The binder covered a largely hydrophobic surface on a DUF218 domain-containing protein from Bacillales: a β-strand, the helix that follows it, and part of a second helix nearby.

Target sequence: MPHPFDSITQFIFAESDTLPADVILVPGGSHPQLMEKAASLYHEKMARYILPSGGTNPRVEKTEWAFLQQIGIANGIPDFAILKEEHAQNTYENARYSLKVLQQKEILFRKVILVCKAWHARRALLTYQAIFP

Starting minibinder, 76 residues: SNDYDPDRIRLEIDPENMIIIARWGNFELTIHFIDGPMTFEELLLLIEELEERSGRPVEVEMRMDGTILVVIIDFL

Computed backbone of the complex, before any changes:
């Protein structure tokens, strides 16, 4: 007969080995706070990978991805945990190209965290819902 | 609880924690905002867009803990 405390203990340890989300997505943006929040979630062990997404933009020197990646590194995220999507020019492409990156790297995407500004949330939700699975 | 349907999109909106959790099928999307809570106007626009895309009314429920449950009746 299993002891109730033992079952709770096993669940807690299994949860610590299995992260709450498969990946953290950042759908573009040139605000450091986007990646600062993503890094905070990573350090809380919410996911093993962060995928910033975004191509060229007049407000950044290179790409939105490169801008966000630099912030992630500055916030202690190891290079191998930051995935790359550097071509997207809009929210639809953020979602579609990010899905392709996850598929190519064989990373699960059943549970996904998305970090964005509040006013962007409606478009992101509707777009990602339509494209992911 | 008795509204579960795997073909439905269920949204839980927690404006105090600035989180939306959307679930459909076996998929879960959690959105974290960085710049304050969703405004009432933004919520209304979201609800209108969901009704337009689904072609059906969206059910909205306020829970006792302040969370808002939005349930979308199935797409085709």
């Amino acid at each position: 007969m299993p002891h109730p405390f033992d079952s709770i203990t096993q669940f807690i340890f299994a949860e610590s080995d299995t992260l709450p989300a498969d990946v953290i997505l950042v759908p573009g943006g040139s605000h450091p706070q986007l990646m600062e929040k993503a890094a905070s979630l990573y350090h809380e062990k919410m996911a093993r990978y962060i995928l910033p997404s975004g191509g060229t933009n007049p407000r950044v020197e290179k790409t939105e991805w490169a801008f966000l990646q630099q912030i992630g590194i500055a916030n202690g995220i190891p290079d191998f945990a930051i995935l790359k999507e550097e071509h997207a020019q809009n929210t639809y492409e953020n979602a579609r190209y990010s899905l392709k990156v996850l598929q190519q790297k064989e990373i699960l995407f059943r549970k996904v965290i998305l970090v964005c500004k509040a006013w962007h949330a409606r478009r992101a939700l509707l777009t990602y819902q339509a494209i992911f699975p | 609880s008795n509204d579960y349907d795997p073909d439905r999109i269920r949204l839980e909106i927690d404006p105090e924690n600035m989180i939306i959790i959307a679930r459909w099928g076996n998929f879960e999307l959690t959105i974290h905002f960085i710049d304050g809570p969703m405004t009432f106007e933004e919520l209304l626009l979201l609800i209108e867009e969901l009704e337009e895309r689904s072609g059906r009314p969206v059910e909205v429920e306020m829970r006792m803990d302040g969370t808002i449950l939005v349930v979308i009746i199935d797409f085709l």

In the starting model, the binder's third strand paired with the target backbone from R110 to C116, while its first helix lay against target R122, L125 and L126. All structures and outcomes here were computed, and none was measured. Each round mutated the template, meaning the best design so far, and mutations were carried forward only where stated.

## Round 1: T30I/H32P/F33M

Binder T30 and H32 made backbone hydrogen bonds to the target strand, H32 also touched target K37 and L41, and F33 met target A118 and A121. For the T30I/H32P/F33M variant, predicted binding strength shrank sharply. No reliable complex emerged. Proline lacks the amide hydrogen used in strand pairing, making H32P the likeliest cause, though it was not tested alone.

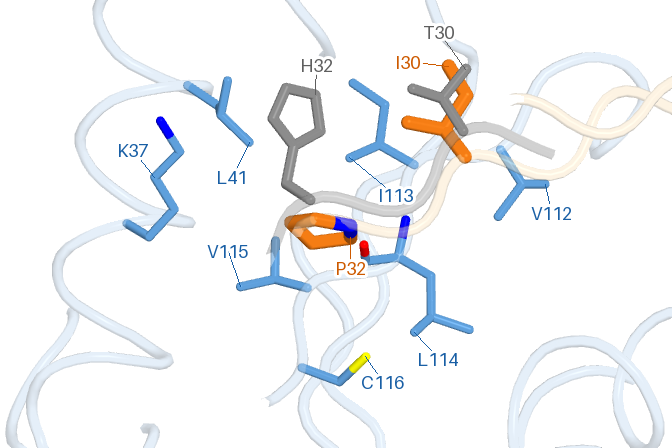
H32P and T30I laid onto the earlier pose near target K37, L41 and V112 to C116, with old side chains gray, new ones orange and target residues blue. Each close-up shows one of several predicted models, with close polar atoms joined by dashes; a bond that most other predictions lack is treated as absent in the text.

## Round 2: L11F/L29R

Binder L11, on the first strand, touched target L125, and L29, on the pairing strand, sat among target V112, L114 and L125. Carrying L11F/L29R, the binder was predicted to bind far worse than the template. Its placement became uncertain, perhaps because a charge entered a hydrophobic patch while phenylalanine crowded it.

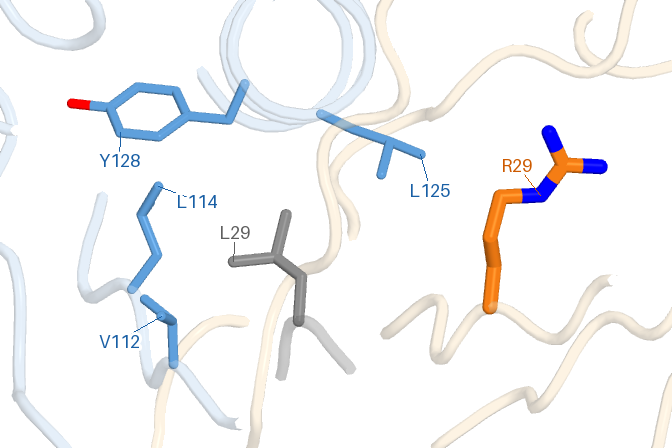
L29R overlaid on the earlier pose beside target V112, L114, L125 and Y128.

## Round 3: A22I/F27W/I34L

Binder A22 grazed target L125. At opposite ends of the pairing strand, F27 touched target F109, R110, V112, F132 and P133, and I34 touched target Q33, L34, K37 and K117. A22I/F27W/I34L strongly disfavored modelled binding. No dependable pose remained, suggesting that shape mattered as well as hydrophobicity, although no single mutation could be blamed.

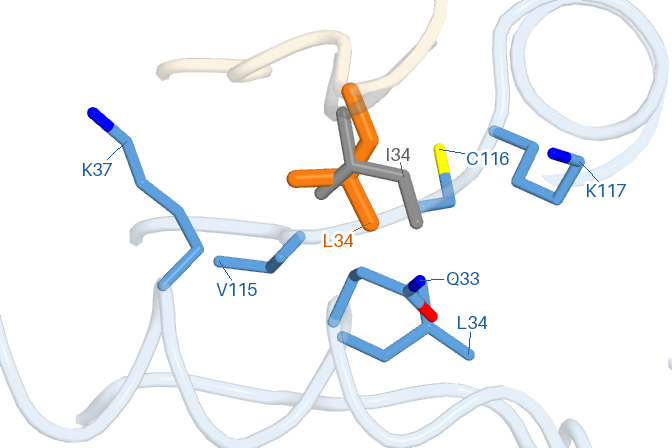
I34L among target Q33, L34, K37 and K117.

## Round 4: W24Y/L29R/M38F

Binder W24, on the second strand, rested on target Q129, L29 occupied the hydrophobic patch, and loop residue M38 had no stable contact. For the W24Y/L29R/M38F variant, predicted binding weakened. The binder shifted, with Y24 still on Q129 and F38 reaching target A121. R29 left target L114 and L125 and hydrogen-bonded to the target backbone at F109 and R110, probably satisfying its charge at the expense of packing.

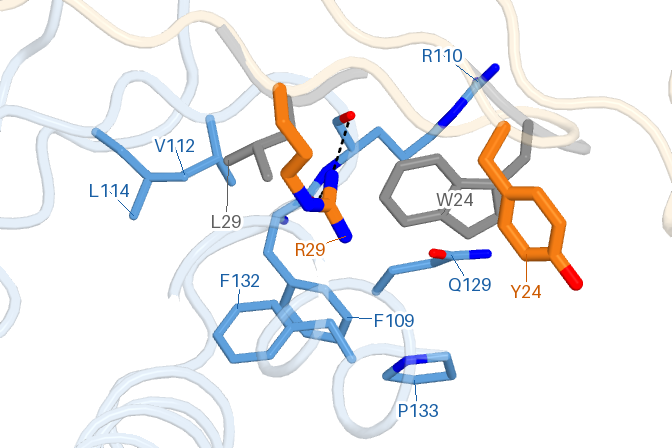
L29R and W24Y with target F109, R110, V112, Q129 and F132.

## Round 5: E28L/L29F/E49D

Binder E28 paired with target R110 and V112, L29 touched target V112, L114 and L125, and helix residue E49 formed a salt bridge with target R122. Carrying E28L/L29F/E49D, the binder was expected to bind like the template, which was retained. L28 kept the backbone bonds, D49 kept the bridge, and F29 met target V112, Y128 and F132. Preserving each type of interaction apparently sufficed.

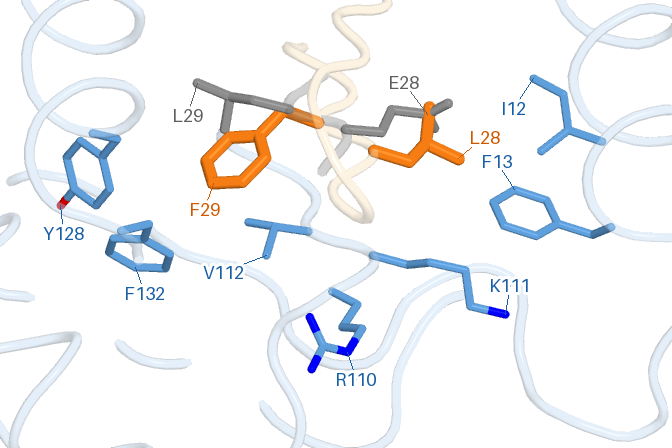
L29F and E28L near target R110, K111, V112, Y128 and F132.

## Round 6: I34V/G36Y

In the loop after the pairing strand, binder I34 lay against target Q33, L34, K37 and K117, while G36 only brushed target A118. I34V/G36Y favored predicted binding, and the variant became the template. V34 kept the same partners, and Y36 settled against A118. That added packing may have helped, but the two mutations were not separated.

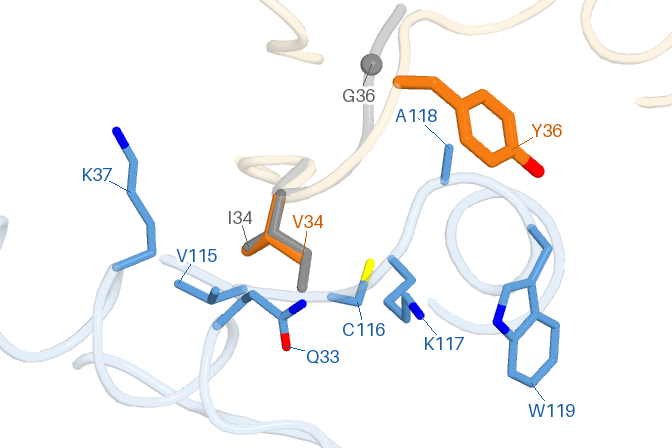
I34V and G36Y beside target Q33, K37, K117 and A118.

## Round 7: E28P

Binder E28 leaned on target K111 and shared backbone hydrogen bonds with target R110 and V112. For the E28P variant, computed binding strength fell steeply. The binder could not be placed reliably. Since leucine had been tolerated here in round 5, the likely problem was proline's disruption of strand pairing, more than the loss of glutamate.

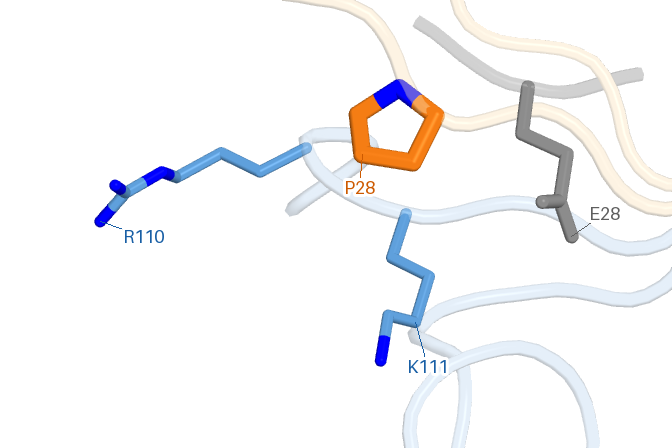
E28P next to target R110 and K111.

## Round 8: V34T/R53A

Binder V34 touched target Q33, L34, K37 and K117, and helix residue R53 lay on target L126. Carrying V34T/R53A, the binder was predicted to bind much worse than the template. T34 kept its backbone bond to target C116 but lost K117, and A53 scarcely reached L126. A hydroxyl in a nonpolar contact and a shortened side chain could each have contributed.

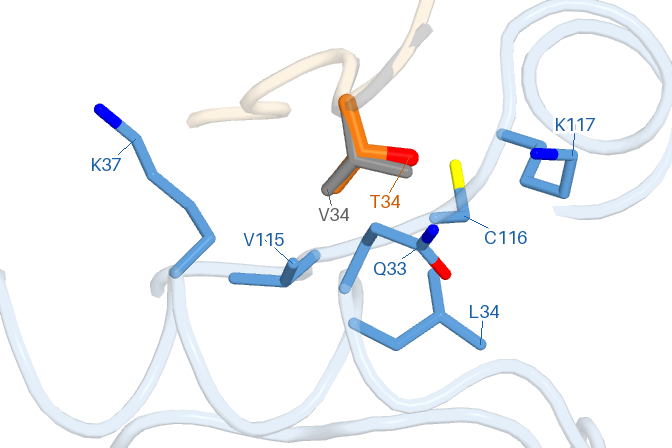
V34T with target Q33, L34, K37, C116 and K117.

## Round 9: F27D/I31Y/V34E

Binder F27 touched target F109, R110 and P133, mid-strand I31 touched target L114 and L125, and V34 sat against target L34 and its neighbors. F27D/I31Y/V34E heavily disfavored binding in the model. No credible arrangement was found, plausibly because two hydrophobic contacts became charged and a third became bulkier.

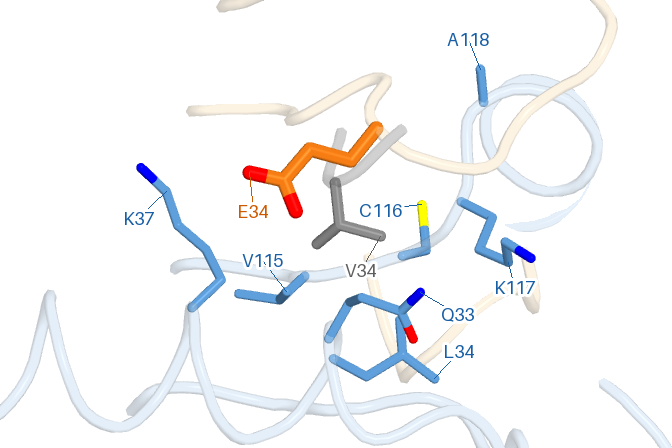
V34E superimposed on the earlier pose near target Q33, L34, K37 and K117.

## Round 10: W24Y/T30F

Binder W24 contacted target Q129, and T30 paired with target V112 and L114. For the W24Y/T30F variant, expected binding strength dropped greatly. The complex was too uncertain to interpret, and the earlier contacts did not explain why: Y24 had reached Q129 in round 4, and phenylalanine can still pair through its backbone.

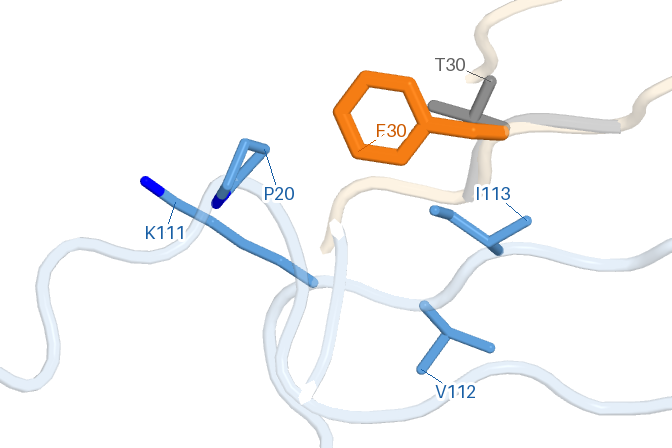
T30F near target P20, K111, V112 and I113.

## Round 11: F27L/H32R/L50K

Binder F27 met target F109, R110 and P133, H32 met target K37 and L41, and helix residue L50 met target L126. Carrying F27L/H32R/L50K, the binder was modelled as binding far worse than the template. It had no well-defined position. Repulsion between R32 and target K37, a charge beside L126 and the lost aromatic ring were all possible causes.

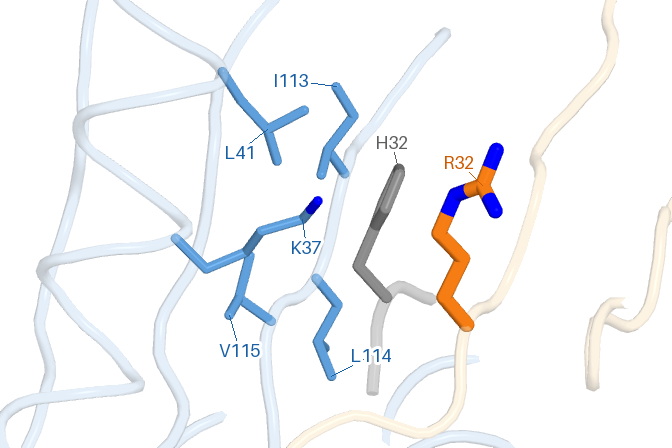
H32R laid onto the earlier pose beside target K37, L41 and I113 to V115.

## Round 12: I31V/V34F/E49R

Binder I31 rested on target L114 and L125, V34 fitted against target Q33, L34, K37 and K117, and E49 bridged to target R122. I31V/V34F/E49R strongly disfavored predicted binding. No trustworthy pose resulted. Arginine probably repelled R122, though reduced packing at binder position 31 or crowding at 34 may also have mattered.

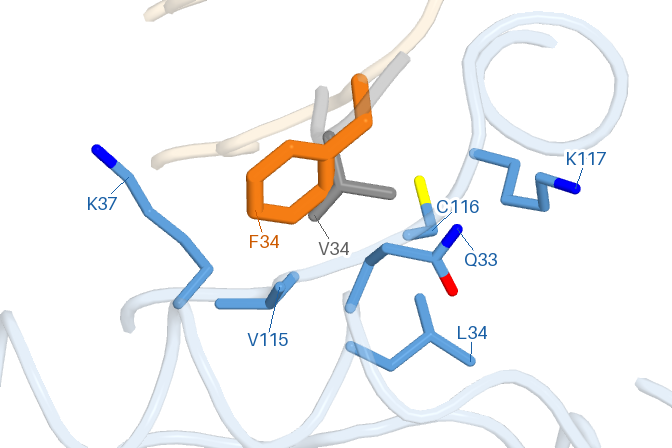
V34F overlaid on the earlier pose among target Q33, L34, K37 and K117.

## Round 13: F33M

Binder F33 ended the pairing strand, against target A118 and A121. For the F33M variant, predicted binding strength grew, and it became the template. M33 held both alanines, while binder M38 gained contact with target A121 and R122, and binder L45 with R122. The flexible side chain may have let its neighbors settle closer. This also suggested that F33M had not caused the loss in round 1.

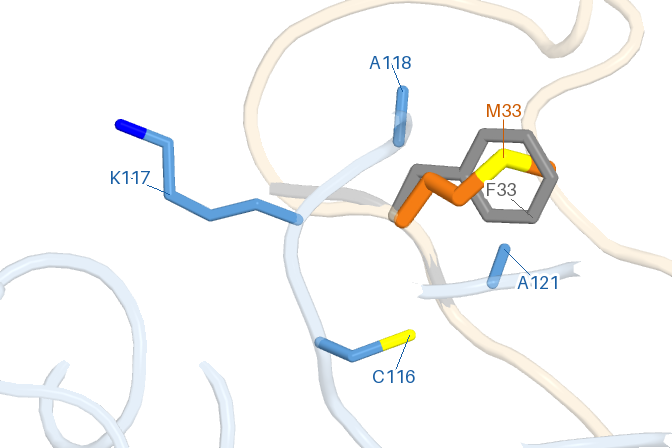
F33M with target C116, K117, A118 and A121.

## Round 14: T30Y/D35M/L45Y

Binder T30 paired with the target strand and touched its I113, loop residue D35 engaged target K117 and the A118 backbone, and L45 touched target R122. Carrying T30Y/D35M/L45Y, the binder was predicted to bind about as well as the template, which stayed. Both tyrosines preserved the existing contacts, so an aromatic ring could fit at binder position 30. M35 moved to target H31 and Q33, and binder M38 lost its contacts, so gains and losses may have cancelled.

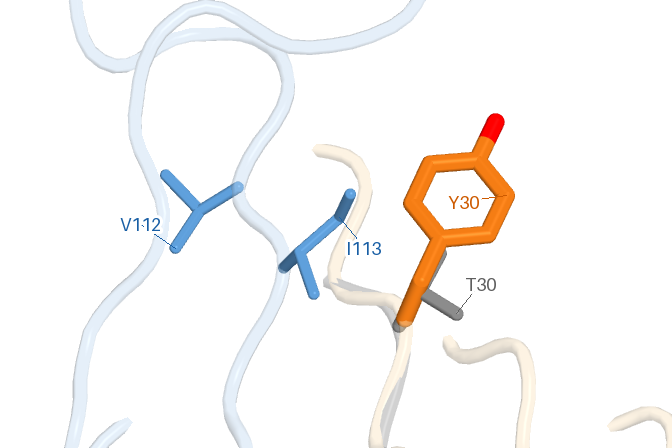
T30Y against target V112 and I113.

## Round 15: L29I/M33F

Binder L29 touched target V112, L114 and L125, and M33 touched target A118 and A121. L29I/M33F disfavored computed binding. I29 added target Y128 and Q129, but F33 exchanged A121 for target K117, and binder M38 disengaged. Undoing round 13 was a plausible explanation, although L29I could have contributed.

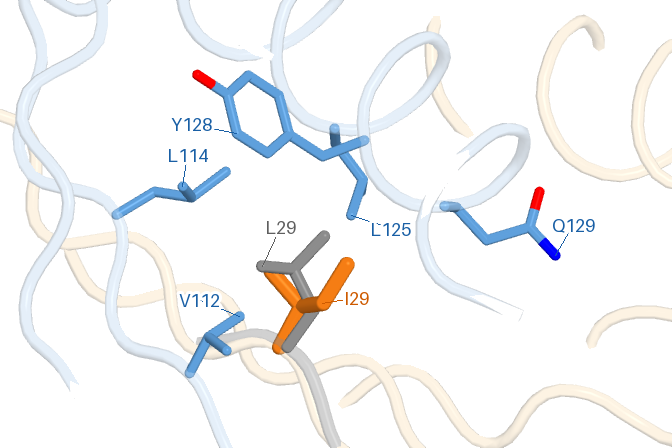
L29I among target V112, L114, L125, Y128 and Q129.

## Round 16: I31K

Binder I31 lay at the center of the interface, on target L114 and L125. For the I31K variant, predicted binding strength shrank drastically. No convincing complex remained. This single mutation pointed to the cost of burying a charge between two leucines.

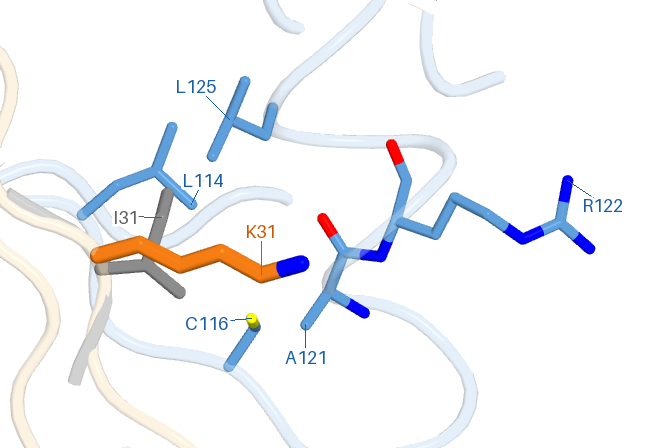
I31K superimposed on the earlier pose near target L114, A121 and L125.

## Round 17: L46E/R56L

Binder helix residue L46 contacted target R122, L125 and L126, while loop residue R56 skimmed target Q129. Carrying L46E/R56L, the binder was expected to bind far worse than the template. The pose moved, E46 kept only R122, and L56 made no lasting contact. Losing hydrophobic cover over both target leucines seemed the main cost, despite the opposite charge nearby.

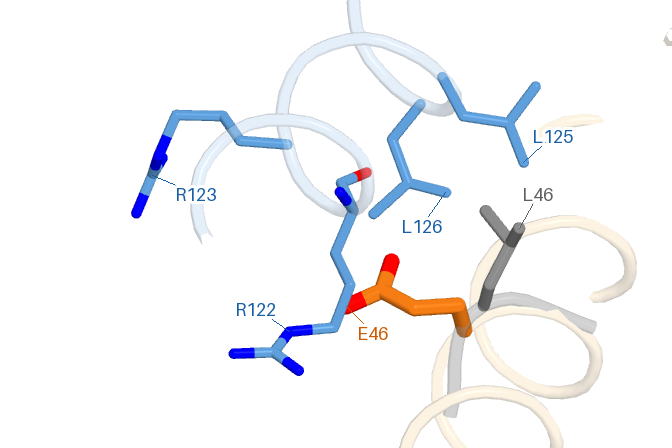
L46E beside target R122, R123, L125 and L126.

## Round 18: N26E/V34I/Y36G

Binder N26, in the loop before the pairing strand, hardly reached target R110. V34 touched target Q33, L34, K37 and K117, and Y36 by now only grazed target A118. N26E/V34I/Y36G strongly favored predicted binding and gave the new template. E26 formed a salt bridge with R110, while I34 and G36, which reversed round 6, kept the same partners. Binder R53 also moved toward target Q129 and A130. The new bridge was the most plausible source of the gain, though N26E was not tested alone.

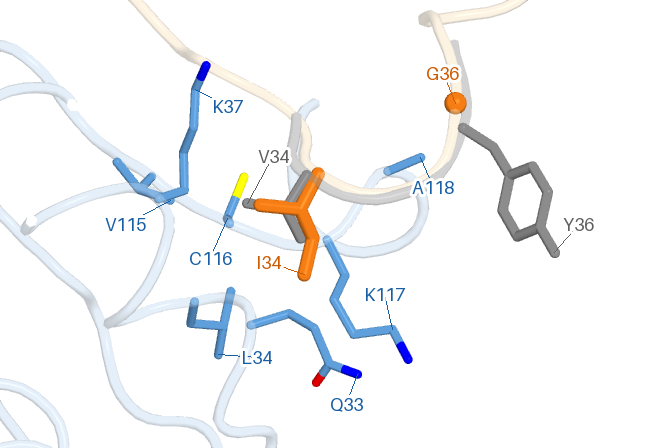
V34I and Y36G with target Q33, L34, K37, K117 and A118.

## Round 19: I9Y/R53E

Binder I9, on the first strand, touched target Q129. R53 hydrogen-bonded to Q129 and the target L126 backbone, and rested on target A130. For the I9Y/R53E variant, modelled binding strength declined. Both new residues reached Q129, but E53 lost L126 and A130, probably because glutamate is shorter and cannot donate a hydrogen bond to a backbone carbonyl.

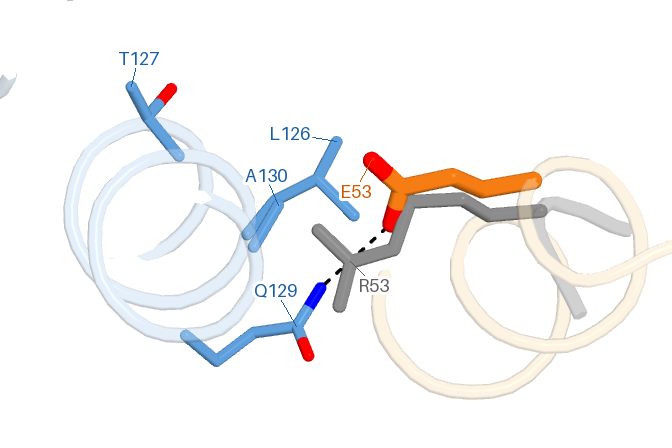
R53E near target L126, T127, Q129 and A130.

## What the target wants from a binder

The best design came from round 18. It differed from the start by N26E/F33M and was predicted to bind far better, with a confidently modelled interface.

Final sequence: SNDYDPDRIRLEIDPENMIIIARWGEFELTIHMIDGPMTFEELLLLIEELEERSGRPVEVEMRMDGTILVVIIDFL

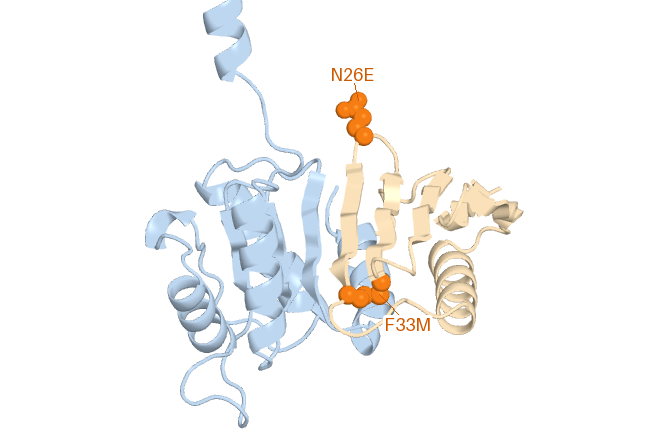
The whole final complex, with the target pale blue, the binder pale orange and the N26E and F33M side chains as orange spheres.

The predictions favored an unbroken strand pairing, with binder positions 28, 30 and 32 bonded to the backbone of target R110, V112, L114 and C116. Side chains at 28 and 30 could vary in some combinations, but both variants with proline in this strand fared very badly.

Beside that strand, they favored hydrophobic side chains at binder 29, 31, 46 and 50, covering target V112, L114, L125 and L126. Methionine was preferred to phenylalanine at binder 33, against the target's two alanines, and isoleucine or valine suited binder 34. Every variant with another residue at 34, or without binder F27, did much worse, though always alongside other mutations.

Around the rim, the favored design placed acidic residues at binder 26 and 49, opposite target R110 and R122, and an arginine at binder 53 to donate hydrogen bonds near target Q129. The predictions argued against putting charges into the hydrophobic center, most clearly at binder 31, and more tentatively against reversing the rim charges at 49 and 53.